Substitutions in a nanobody against a DUF559 domain-containing protein

The target was a DUF559 domain-containing protein from Candidatus Falkowbacteria.

Target sequence: MSKNSALVPRARELRLTMTDAEEIVWEALRAKRFLSLKFRRQMPLVLGEYHVVVDFYCSRLKLVIEIDGSIHQRAEVKDYDALREEILRLSGYRIFRCTNSDVRNNIAIVLDRLERLIYTISSVY

Starting nanobody, numbered sequentially along the chain: EVQLVESGGGLVQAGGSLRLSCVASGITIRDSWVAWYRQPPGNERDWVATIKGGFTIYADSVKGRFTVSRDNAKNTLYLQMNSLEPEDTATYYCWDVRNSIWGQGTLVTVSS

Here is the predicted structure of the unmutated complex.
Amino acid sequence: MSKNSALVPRARELRLTMTDAEEIVWEALRAKRFLSLKFRRQMPLVLGEYHVVVDFYCSRLKLVIEIDGSIHQRAEVKDYDALREEILRLSGYRIFRCTNSDVRNNIAIVLDRLERLIYTISSVY
Amino acid sequence: EVQLVESGGGLVQAGGSLRLSCVASGITIRDSWVAWYRQPPGNERDWVATIKGGFTIYADSVKGRFTVSRDNAKNTLYLQMNSLEPEDTATYYCWDVRNSIWGQGTLVTVSS
């Protein structure tokens, strides 16, 4: 069995899926269209000794948006994701996660959840 | 109870236009995340467009040809479909996010 031949078609499929989902989310967020907030895509962040790139970022709210299965560094993917999330939260970032499937098939659910989180962050006194 | 009722479907030739309606009860369309979906014959439902308030977003396949709008007084959502293609043939549904409620659908058939 060749892992490489099985992974190549799936990796290409995942890359295409991630691109579509990232573009859908960006279309919703760009130009302050969503709640008048400015988002940046593919934003590098420095987290102590770690440097990460997040899918979308709003500096005003310290809010990170991550699409599950986005193409990032592949080393220790499972443990890296858990560590990465913990480091982000300890560094004061709020994290919103969504799946490729929800974005592609149910963007309204994604946007409703995101709006609710933003409202919670913004209503802190 | 929340209900959504679609109407306005029919047979139209390629290049034509149709306007679909989704009348809501039990929710206020203005304040709700509502989406249009379509299900081509023998296929899964595909997302078409989503609206809340003045915010709209469209699937790439319909961008520039379809427009979602709303009449708050009639609690009704509209889908204006222009430049229709045979690939747009489907049953069209509106869907309310919060209650996970679908309408019964309205059939659009685009003939070449």
């Amino acid at each position: 069995m060749s892992k490489n031949s099985a992974l190549v078609p799936r990796a290409r499929e995942l890359r295409l899926t991630m691109t579509d989902a990232e573009e859908i989310v960006w279309e919703a967020l760009r130009a302050k269209r969503f709640l008048s907030l400015k988002f940046r895509r593919q934003m590098p962040l420095v987290l102590g000794e770690y440097h990460v790139v997040v899918d979308f970022y709003c500096s005003r709210l310290k809010l990170v948006i991550e699409i599950d299965g986005s193409i990032h560094q592949r080393a220790e993917v499972k443990d890296y994701d858990a560590l990465r999330e913990e480091i982000l939260r300890l560094s004061g970032y709020r994290i919103f996660r969504c799946t490729n499937s929800d974005v592609r098939n149910n963007i309204a659910i994604v946007l409703d959840r995101l709006e609710r989180l933003i409202y919670t962050i913004s209503s802190v006194y | 109870e929340v209900q959504l009722v679609e109407s306005g479907g029919g047979l139209v030739q390629a290049g034509g236009s149709l306007r679909l309606s989704c009348v809501a009860s039990g929710i206020t369309i203005r304040d709700s995340w509502v989406a249009w979906y379509r299900q081509p014959p023998g296929n899964e439902r595909d997302w078409v467009a989503t609206i809340k308030g003045g915010f709209t977003i469209y699937a790439d396949s319909v961008k520039g040809r379809f427009t979602v709008s709303r009449d708050n007084a009639k609690n009704t959502l509209y889908l204006q479909m222009n430049s229709l293609e045979p690939e747009d043939t489907a049953t069209y549904y509106c869907w309310d996010v919060r209650n996970s409620i679908w309408g019964q659908g309205t059939l659009v058939t685009v003939s070449s």

All structures and binding effects described here were computed, not measured.

Trial 1. F55P and I57M changed the nanobody's CDR2, where F55 lay against target A28, R33, F34 and L111, and I57 against target I24, E27 and A28. Against the starting design, the variant lost heavily on predicted affinity. It could not be placed reliably on the target. Proline may have distorted the loop, though flexible methionine could share the blame.

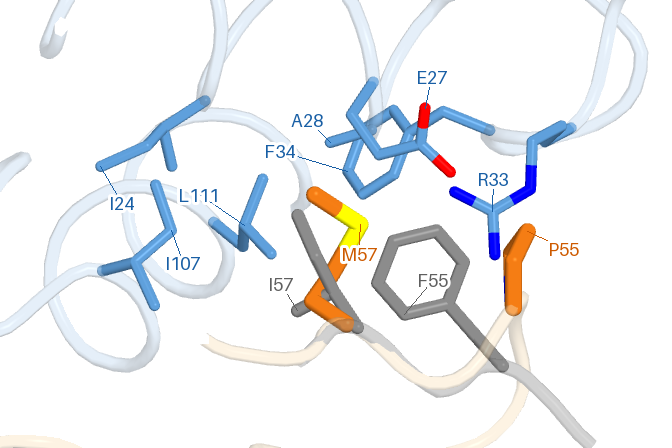
F55P and I57M overlaid on the earlier pose near target E27, A28, R33 and F34, with old side chains gray, new ones orange and target residues blue. Dashes in these pictures mark polar contacts in a single prediction; the text follows the consensus of the predictions, so the two can differ.

Trial 2. T56W and I57N in CDR2 came with W95S and V97I in CDR3. The T56 backbone had hydrogen-bonded to target R33, while W95 touched target I109 and V97 touched A108 and I109. This binder was predicted to grip far worse, with no dependable binding geometry. Polar residues at 57 and 95 plausibly gave up hydrophobic contact.

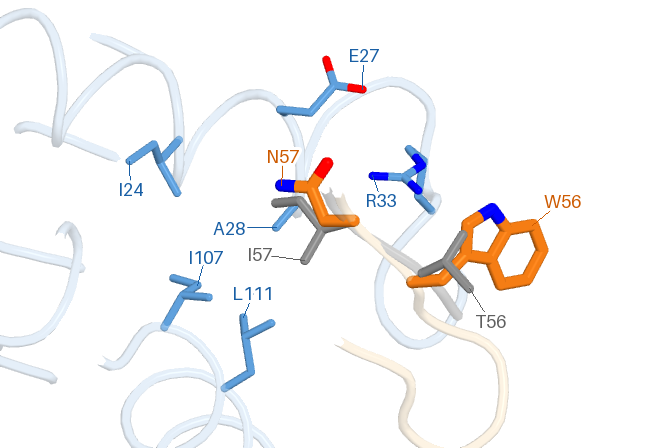
T56W and I57N superposed on the earlier pose, near target I24, E27, A28 and R33.

Trial 3. K52H, F55E, I57V and V97Y altered the same contacts at 55, 57 and 97, along with K52 in CDR2, which formed a salt bridge with target E115. If tested, the variant should come out well behind the starting design. Its placement was uncertain. Histidine, shorter and mostly neutral, probably could not maintain the salt bridge, and glutamate brought charge to a largely nonpolar patch.

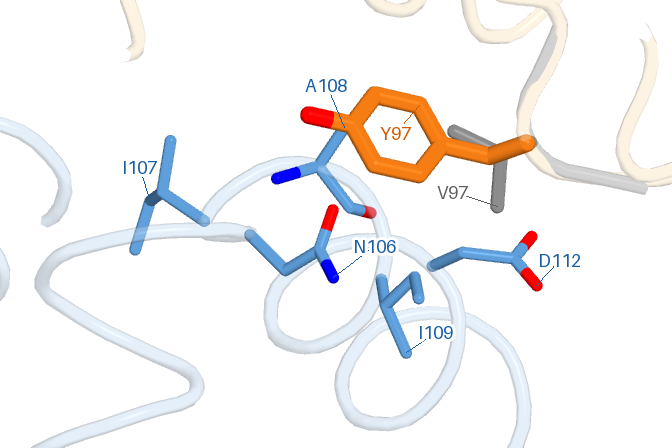
V97Y overlaid on the earlier pose, beside target A108, I109 and D112.

Trial 4. T50I enlarged a CDR2 residue resting against target A108, and was combined with I57F, by the target's I24–A28 helix, and W95S, by target I109. The modelled interface was plausibly much less stable, and no clear pose emerged. Added bulk at 50 and 57 may have crowded the target's helices, or the missing tryptophan may have mattered more.

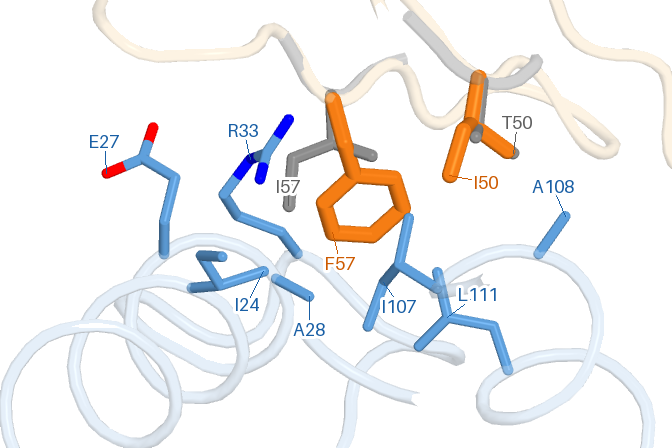
T50I and I57F laid onto the earlier pose, near target E27, A28, I107 and A108.

Trial 5. The substitutions were W33K, T56H and R98Y. W33 in CDR1 contacted target F34, L111 and D112 and hydrogen-bonded to E115. R98 in CDR3 formed a salt bridge with target D112 while lying against the like-charged R116, and T56 supplied the backbone bond to target R33. The variant fell far short of the starting design on predicted affinity, without a trustworthy pose. Lysine lacks the indole's broad face, and tyrosine cannot form a salt bridge, so either could have been costly.

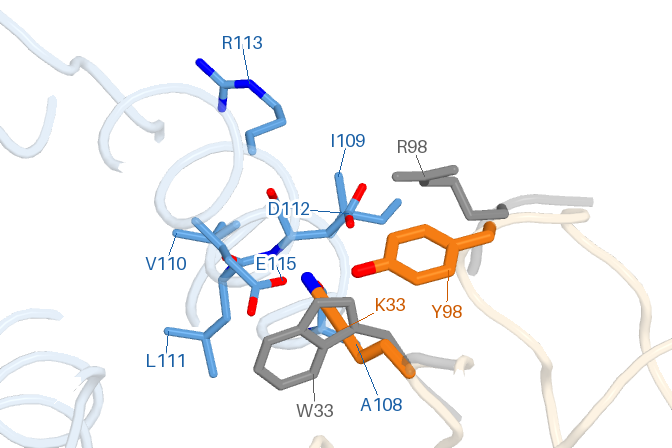
W33K and R98Y superposed on the earlier pose, near target L111, D112 and E115.

Trial 6. T50L and F55Y changed the CDR2 residues facing target A108 and the target's A28, R33, F34 and L111 patch, respectively. The expected grip was much weaker, and the model offered no convincing complex. Leucine may have been too large at 50, or the tyrosine hydroxyl may have lacked room or a partner.

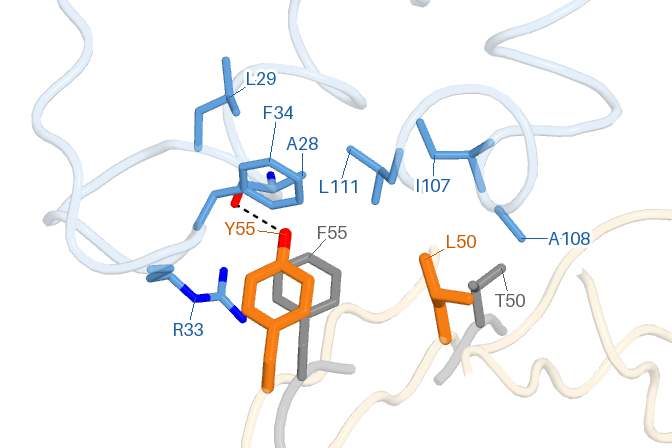
T50L and F55Y, with target A28, R33, F34, A108 and L111.

Trial 7. W33R, F55W and W95V replaced the aromatic residues around target F34, L111 and I109, while A35L enlarged a CDR1 alanine that only grazed target A108. The prediction put this variant far behind the starting design. With its pose unresolved, I could only suspect that bulk added at 35 and 55 did not make up for the rings removed at 33 and 95.

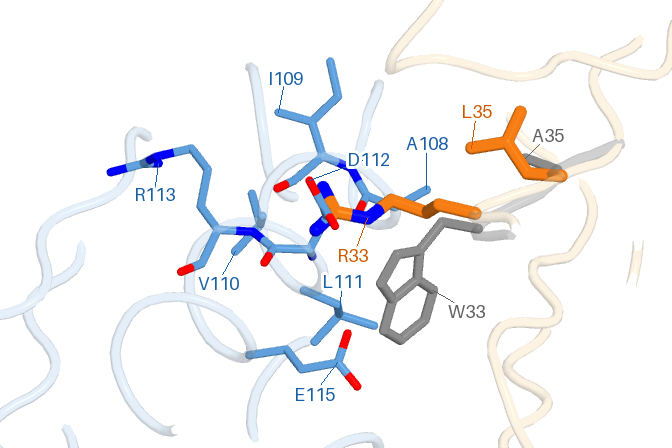
W33R and A35L overlaid on the earlier pose, near target A108, L111, D112 and E115.

Trial 8. A35L and T50I enlarged the residues facing target A108. They came with K52R, at the salt bridge to target E115, and F55L, beside target A28 and F34. The interface was predicted to be far less stable and had no well-defined arrangement. Arginine kept the charge, so crowding over target A108 seemed a likelier, though unproven, cause.

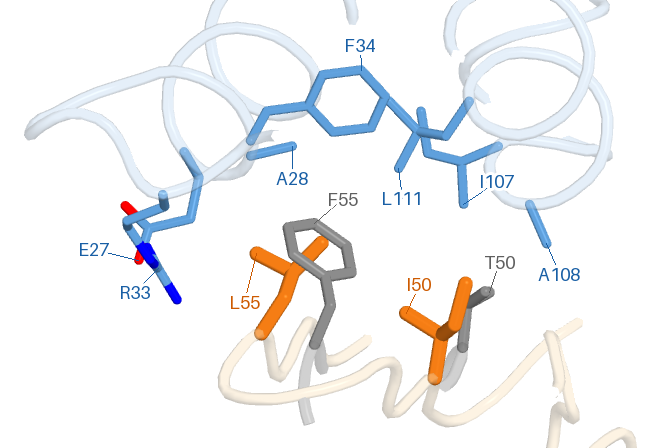
T50I and F55L, with target A28, R33, F34, I107 and A108.

Trial 9. W95F and R98K were conservative CDR3 substitutions, at the contact with target I109 and the salt bridge with target D112. Predicted affinity dropped sharply relative to the starting design, and no reliable pose was found. Preserving aromaticity and charge was not enough, which suggested that exact shape or reach mattered at one or both positions.

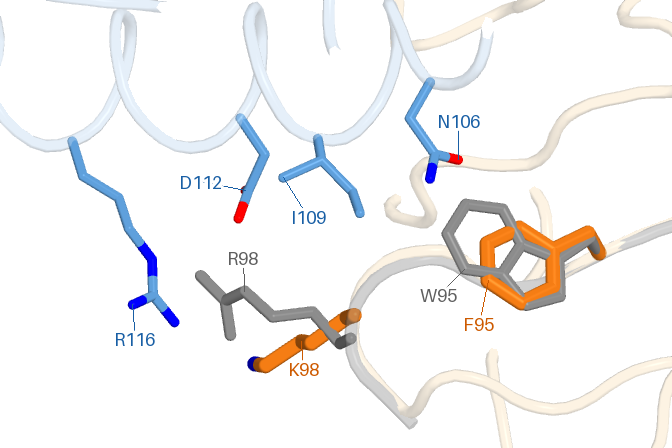
W95F and R98K laid onto the earlier pose, near target I109, D112 and R116.

Trial 10. W33D and F55Y changed the two rings that shared target F34 and L111. This binder was expected to hold the target far less well, and its position was indeterminate. Aspartate would have removed the indole and brought negative charge near target D112 and E115, although F55Y had also been part of an earlier loss.

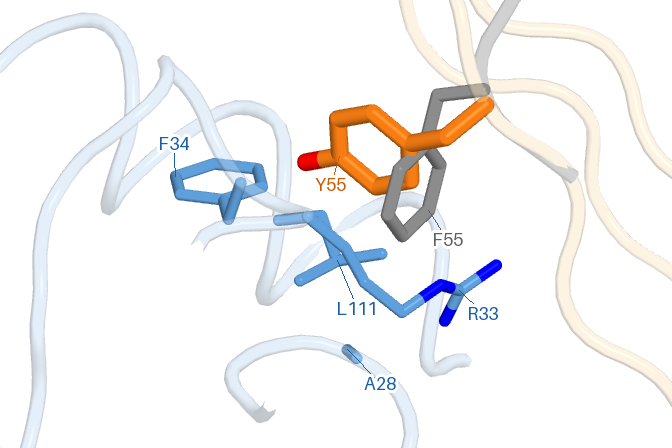
F55Y superposed on the earlier pose, among target A28, R33, F34 and L111.

Trial 11. G54E in CDR2 and S100E in CDR3 replaced residues that had no persistent contact with the target. The variant should come out ahead of the starting design if tested, and it became the current lead. Neither glutamate made a lasting contact, so the contacts did not explain the gain. Longer-range attraction to the target's arginines was one possibility.

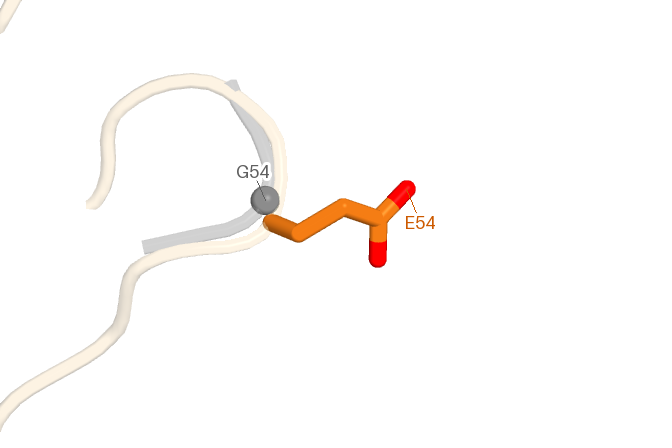
G54E, with no target residue near enough to be drawn.

Trial 12. T50R, I57S, V97I and R98N were made on the current lead. T50 touched target A108, I57 the target's I24–A28 helix, V97 target A108, I109 and D112, and R98 paired with target D112. The computed interface was much less stable, with no credible pose. A long charged side chain at 50, lost hydrophobic surface at 57 and the missing salt bridge could each have contributed.

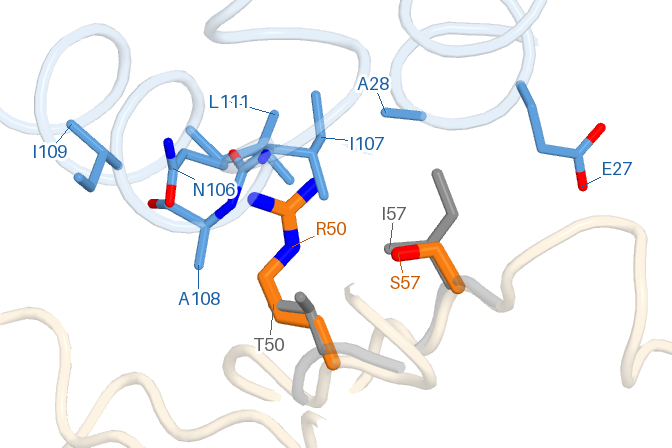
T50R and I57S overlaid on the earlier pose, near target E27, A28, I107 and A108.

Trial 13. W33Y and F55L reduced the size of two side chains. W33 had touched target F34, L111, D112 and E115, and F55 target A28, R33 and L111. The variant lost to the current lead on predicted affinity by a wide margin. Y33 kept the hydrogen bond to target E115 but no longer lay against F34 or E115, and L55 did not reach target L111. Elsewhere, I57 gained target I107 and R98 eased away from target R116. Thinner coverage of target F34 and L111 may have been responsible.

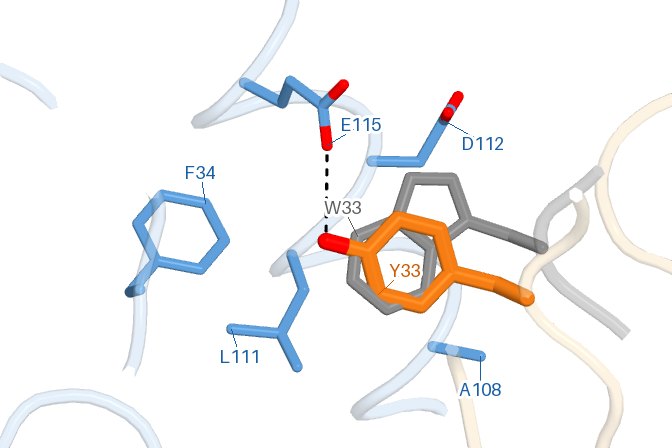
W33Y, with target F34, A108, L111, D112 and E115.

Trial 14. F55V, I57L and V97A changed the residues lying against target A28, R33 and L111, target I24, E27 and A28, and target A108, I109 and D112, respectively. This binder was predicted to grip better and became the current lead. V55 gave up target L111, L57 traded target I24 for I107, and A97 kept target A108 and I109 but not D112. W33 gained target A108 and lost its packing, though not its hydrogen bond, with E115. The backbone bond to target R33 passed from T56 to E54, and E100 replaced W95 against target I109. Smaller side chains may have let the nanobody settle differently, but no single substitution could be credited.

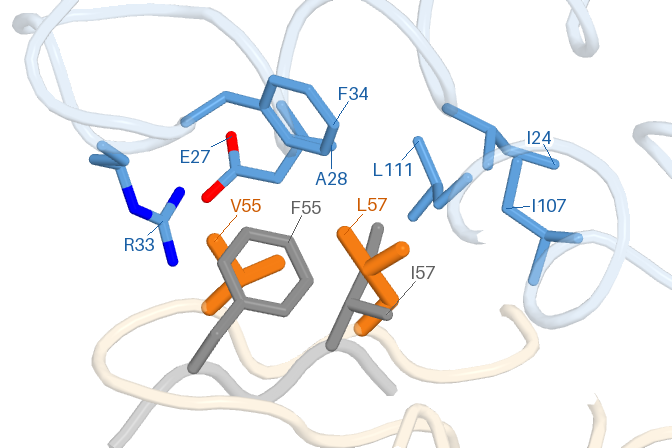
F55V and I57L, with target I24, E27, A28, R33 and I107.

Trial 15. W33Y and A97I changed the tryptophan spanning target F34, A108, L111 and D112 and the alanine against target A108 and I109. If tested, the variant should trail the current lead badly. It had no secure placement. Isoleucine may have overfilled a space that accepted valine and alanine, while tyrosine offered less surface than tryptophan.

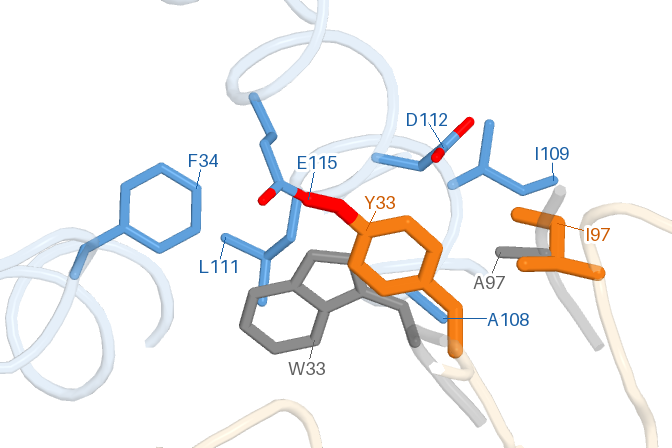
W33Y and A97I, with target F34, A108, I109, L111 and E115.

Trial 16. T56E, L57Y and R98E replaced a threonine that just brushed target R33, the leucine against target E27, A28 and I107, and the arginine paired with target D112. The predicted interface was far less stable, and the pose was unsettled. Glutamate at 98 would have turned attraction to target D112 into repulsion, and tyrosine may have been too bulky at 57.

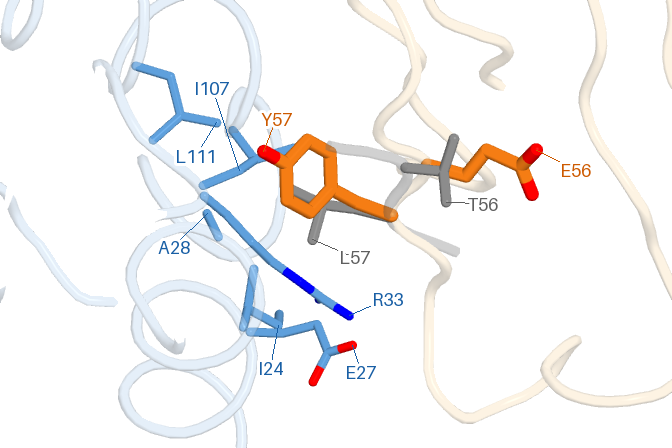
T56E and L57Y, with target E27, A28, R33 and I107.

Trial 17. W33Y and K52R changed both partners of target E115, and T56S trimmed the residue at the edge of target R33. Against the current lead, the variant lost heavily on computed affinity. Yet Y33 retained the tryptophan's contacts and hydrogen bond, even lying against target E115, and R52 kept the salt bridge. S56 lost only a marginal contact. These contacts did not account for so large a drop.

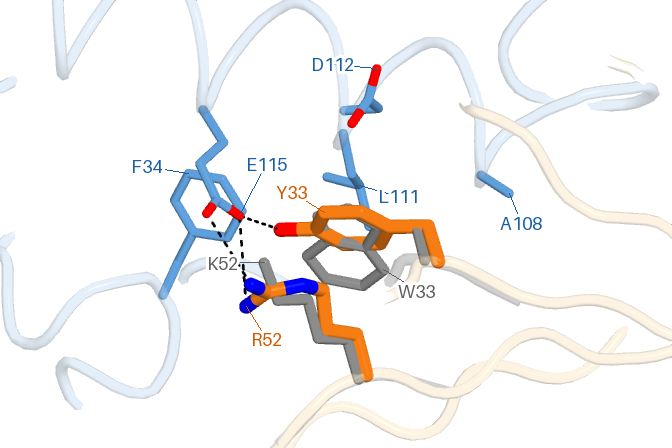
W33Y and K52R, with target F34, L111, D112 and E115.

Trial 18. I29V, S32H and V34M changed CDR1 residues with no sustained target contact, and T56R replaced the threonine skimming target R33. The modelled grip improved, and this variant became the current lead. None of the new side chains engaged the target consistently, but W95 now lay against target A108 and I109. The effect was presumably indirect, perhaps through loop shape.

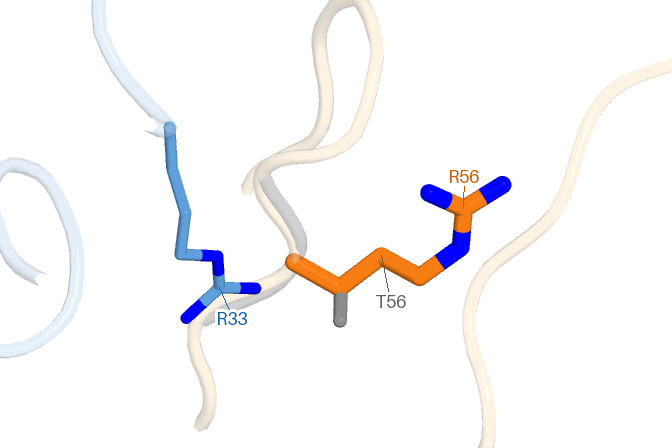
T56R, with target R33.

Trial 19. W33Q, L57I and R98G changed the tryptophan over target F34 and L111, the leucine against target A28 and I107, and the arginine bridging to target D112. The variant was expected to finish well behind the current lead, and could not be positioned with confidence. Losing both the indole and the salt bridge probably mattered more than restoring isoleucine at 57.

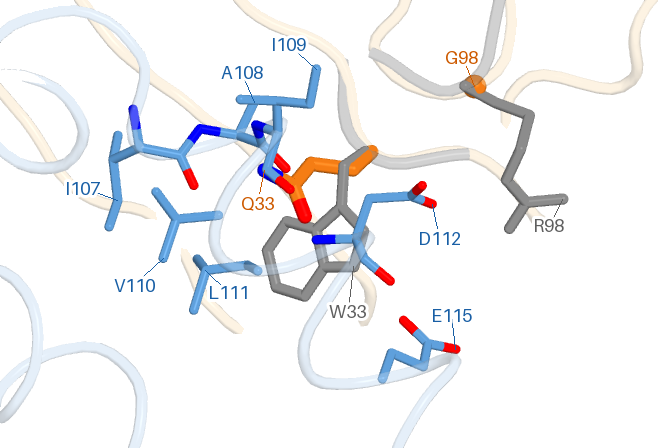
W33Q and R98G overlaid on the earlier pose, near target A108, L111, D112 and E115.

The best design overall came from trial 18 and carried I29V, S32H, V34M, G54E, F55V, T56R, I57L, V97A and S100E. Its predicted binding was far better than that of the starting design, and its interface was modelled with confidence.

Final sequence: EVQLVESGGGLVQAGGSLRLSCVASGITVRDHWMAWYRQPPGNERDWVATIKGEVRLYADSVKGRFTVSRDNAKNTLYLQMNSLEPEDTATYYCWDARNEIWGQGTLVTVSS

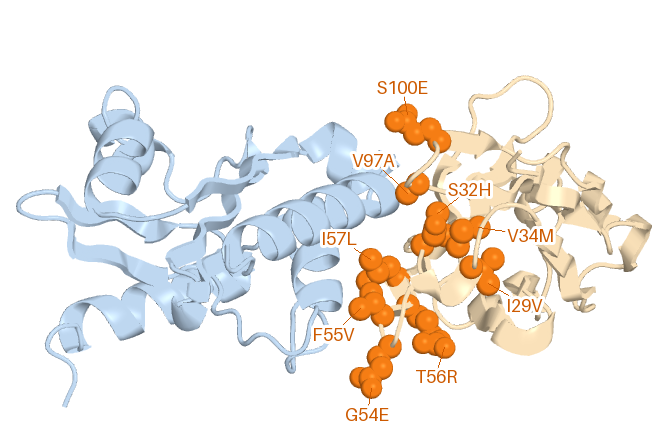
The final complex, with the target pale blue, the nanobody pale orange and side chains that differ from the start as orange spheres.

For this target, the predictions favored a close hydrophobic fit over its I107–L111 stretch and nearby A28 and F34. On the nanobody, that meant tryptophan at 33, covering target F34, A108, L111 and D112 and hydrogen-bonding to E115, and tryptophan at 95, against target A108 and I109. It also meant compact side chains, T50 and A97, over target A108, and the aliphatic V55 and L57 around target A28. K52 and R98 supplied positive charge for target E115 and D112. In the framework, W47 against target I107 and Y37 hydrogen-bonding to target N105 and N106 were never varied. Like-charge pairings remained between nanobody R98 and target R116, and nanobody D60 and target D20.

The predictions argued against replacing either tryptophan, K52 or R98, even conservatively, against enlarging 35, 50 or 97, and against polar or aromatic residues at 57. Because substitutions always came in groups, these preferences are inferences from combinations. The predicted gains came from reshaping 55, 57 and 97 together and from varying loop positions with little or no direct contact.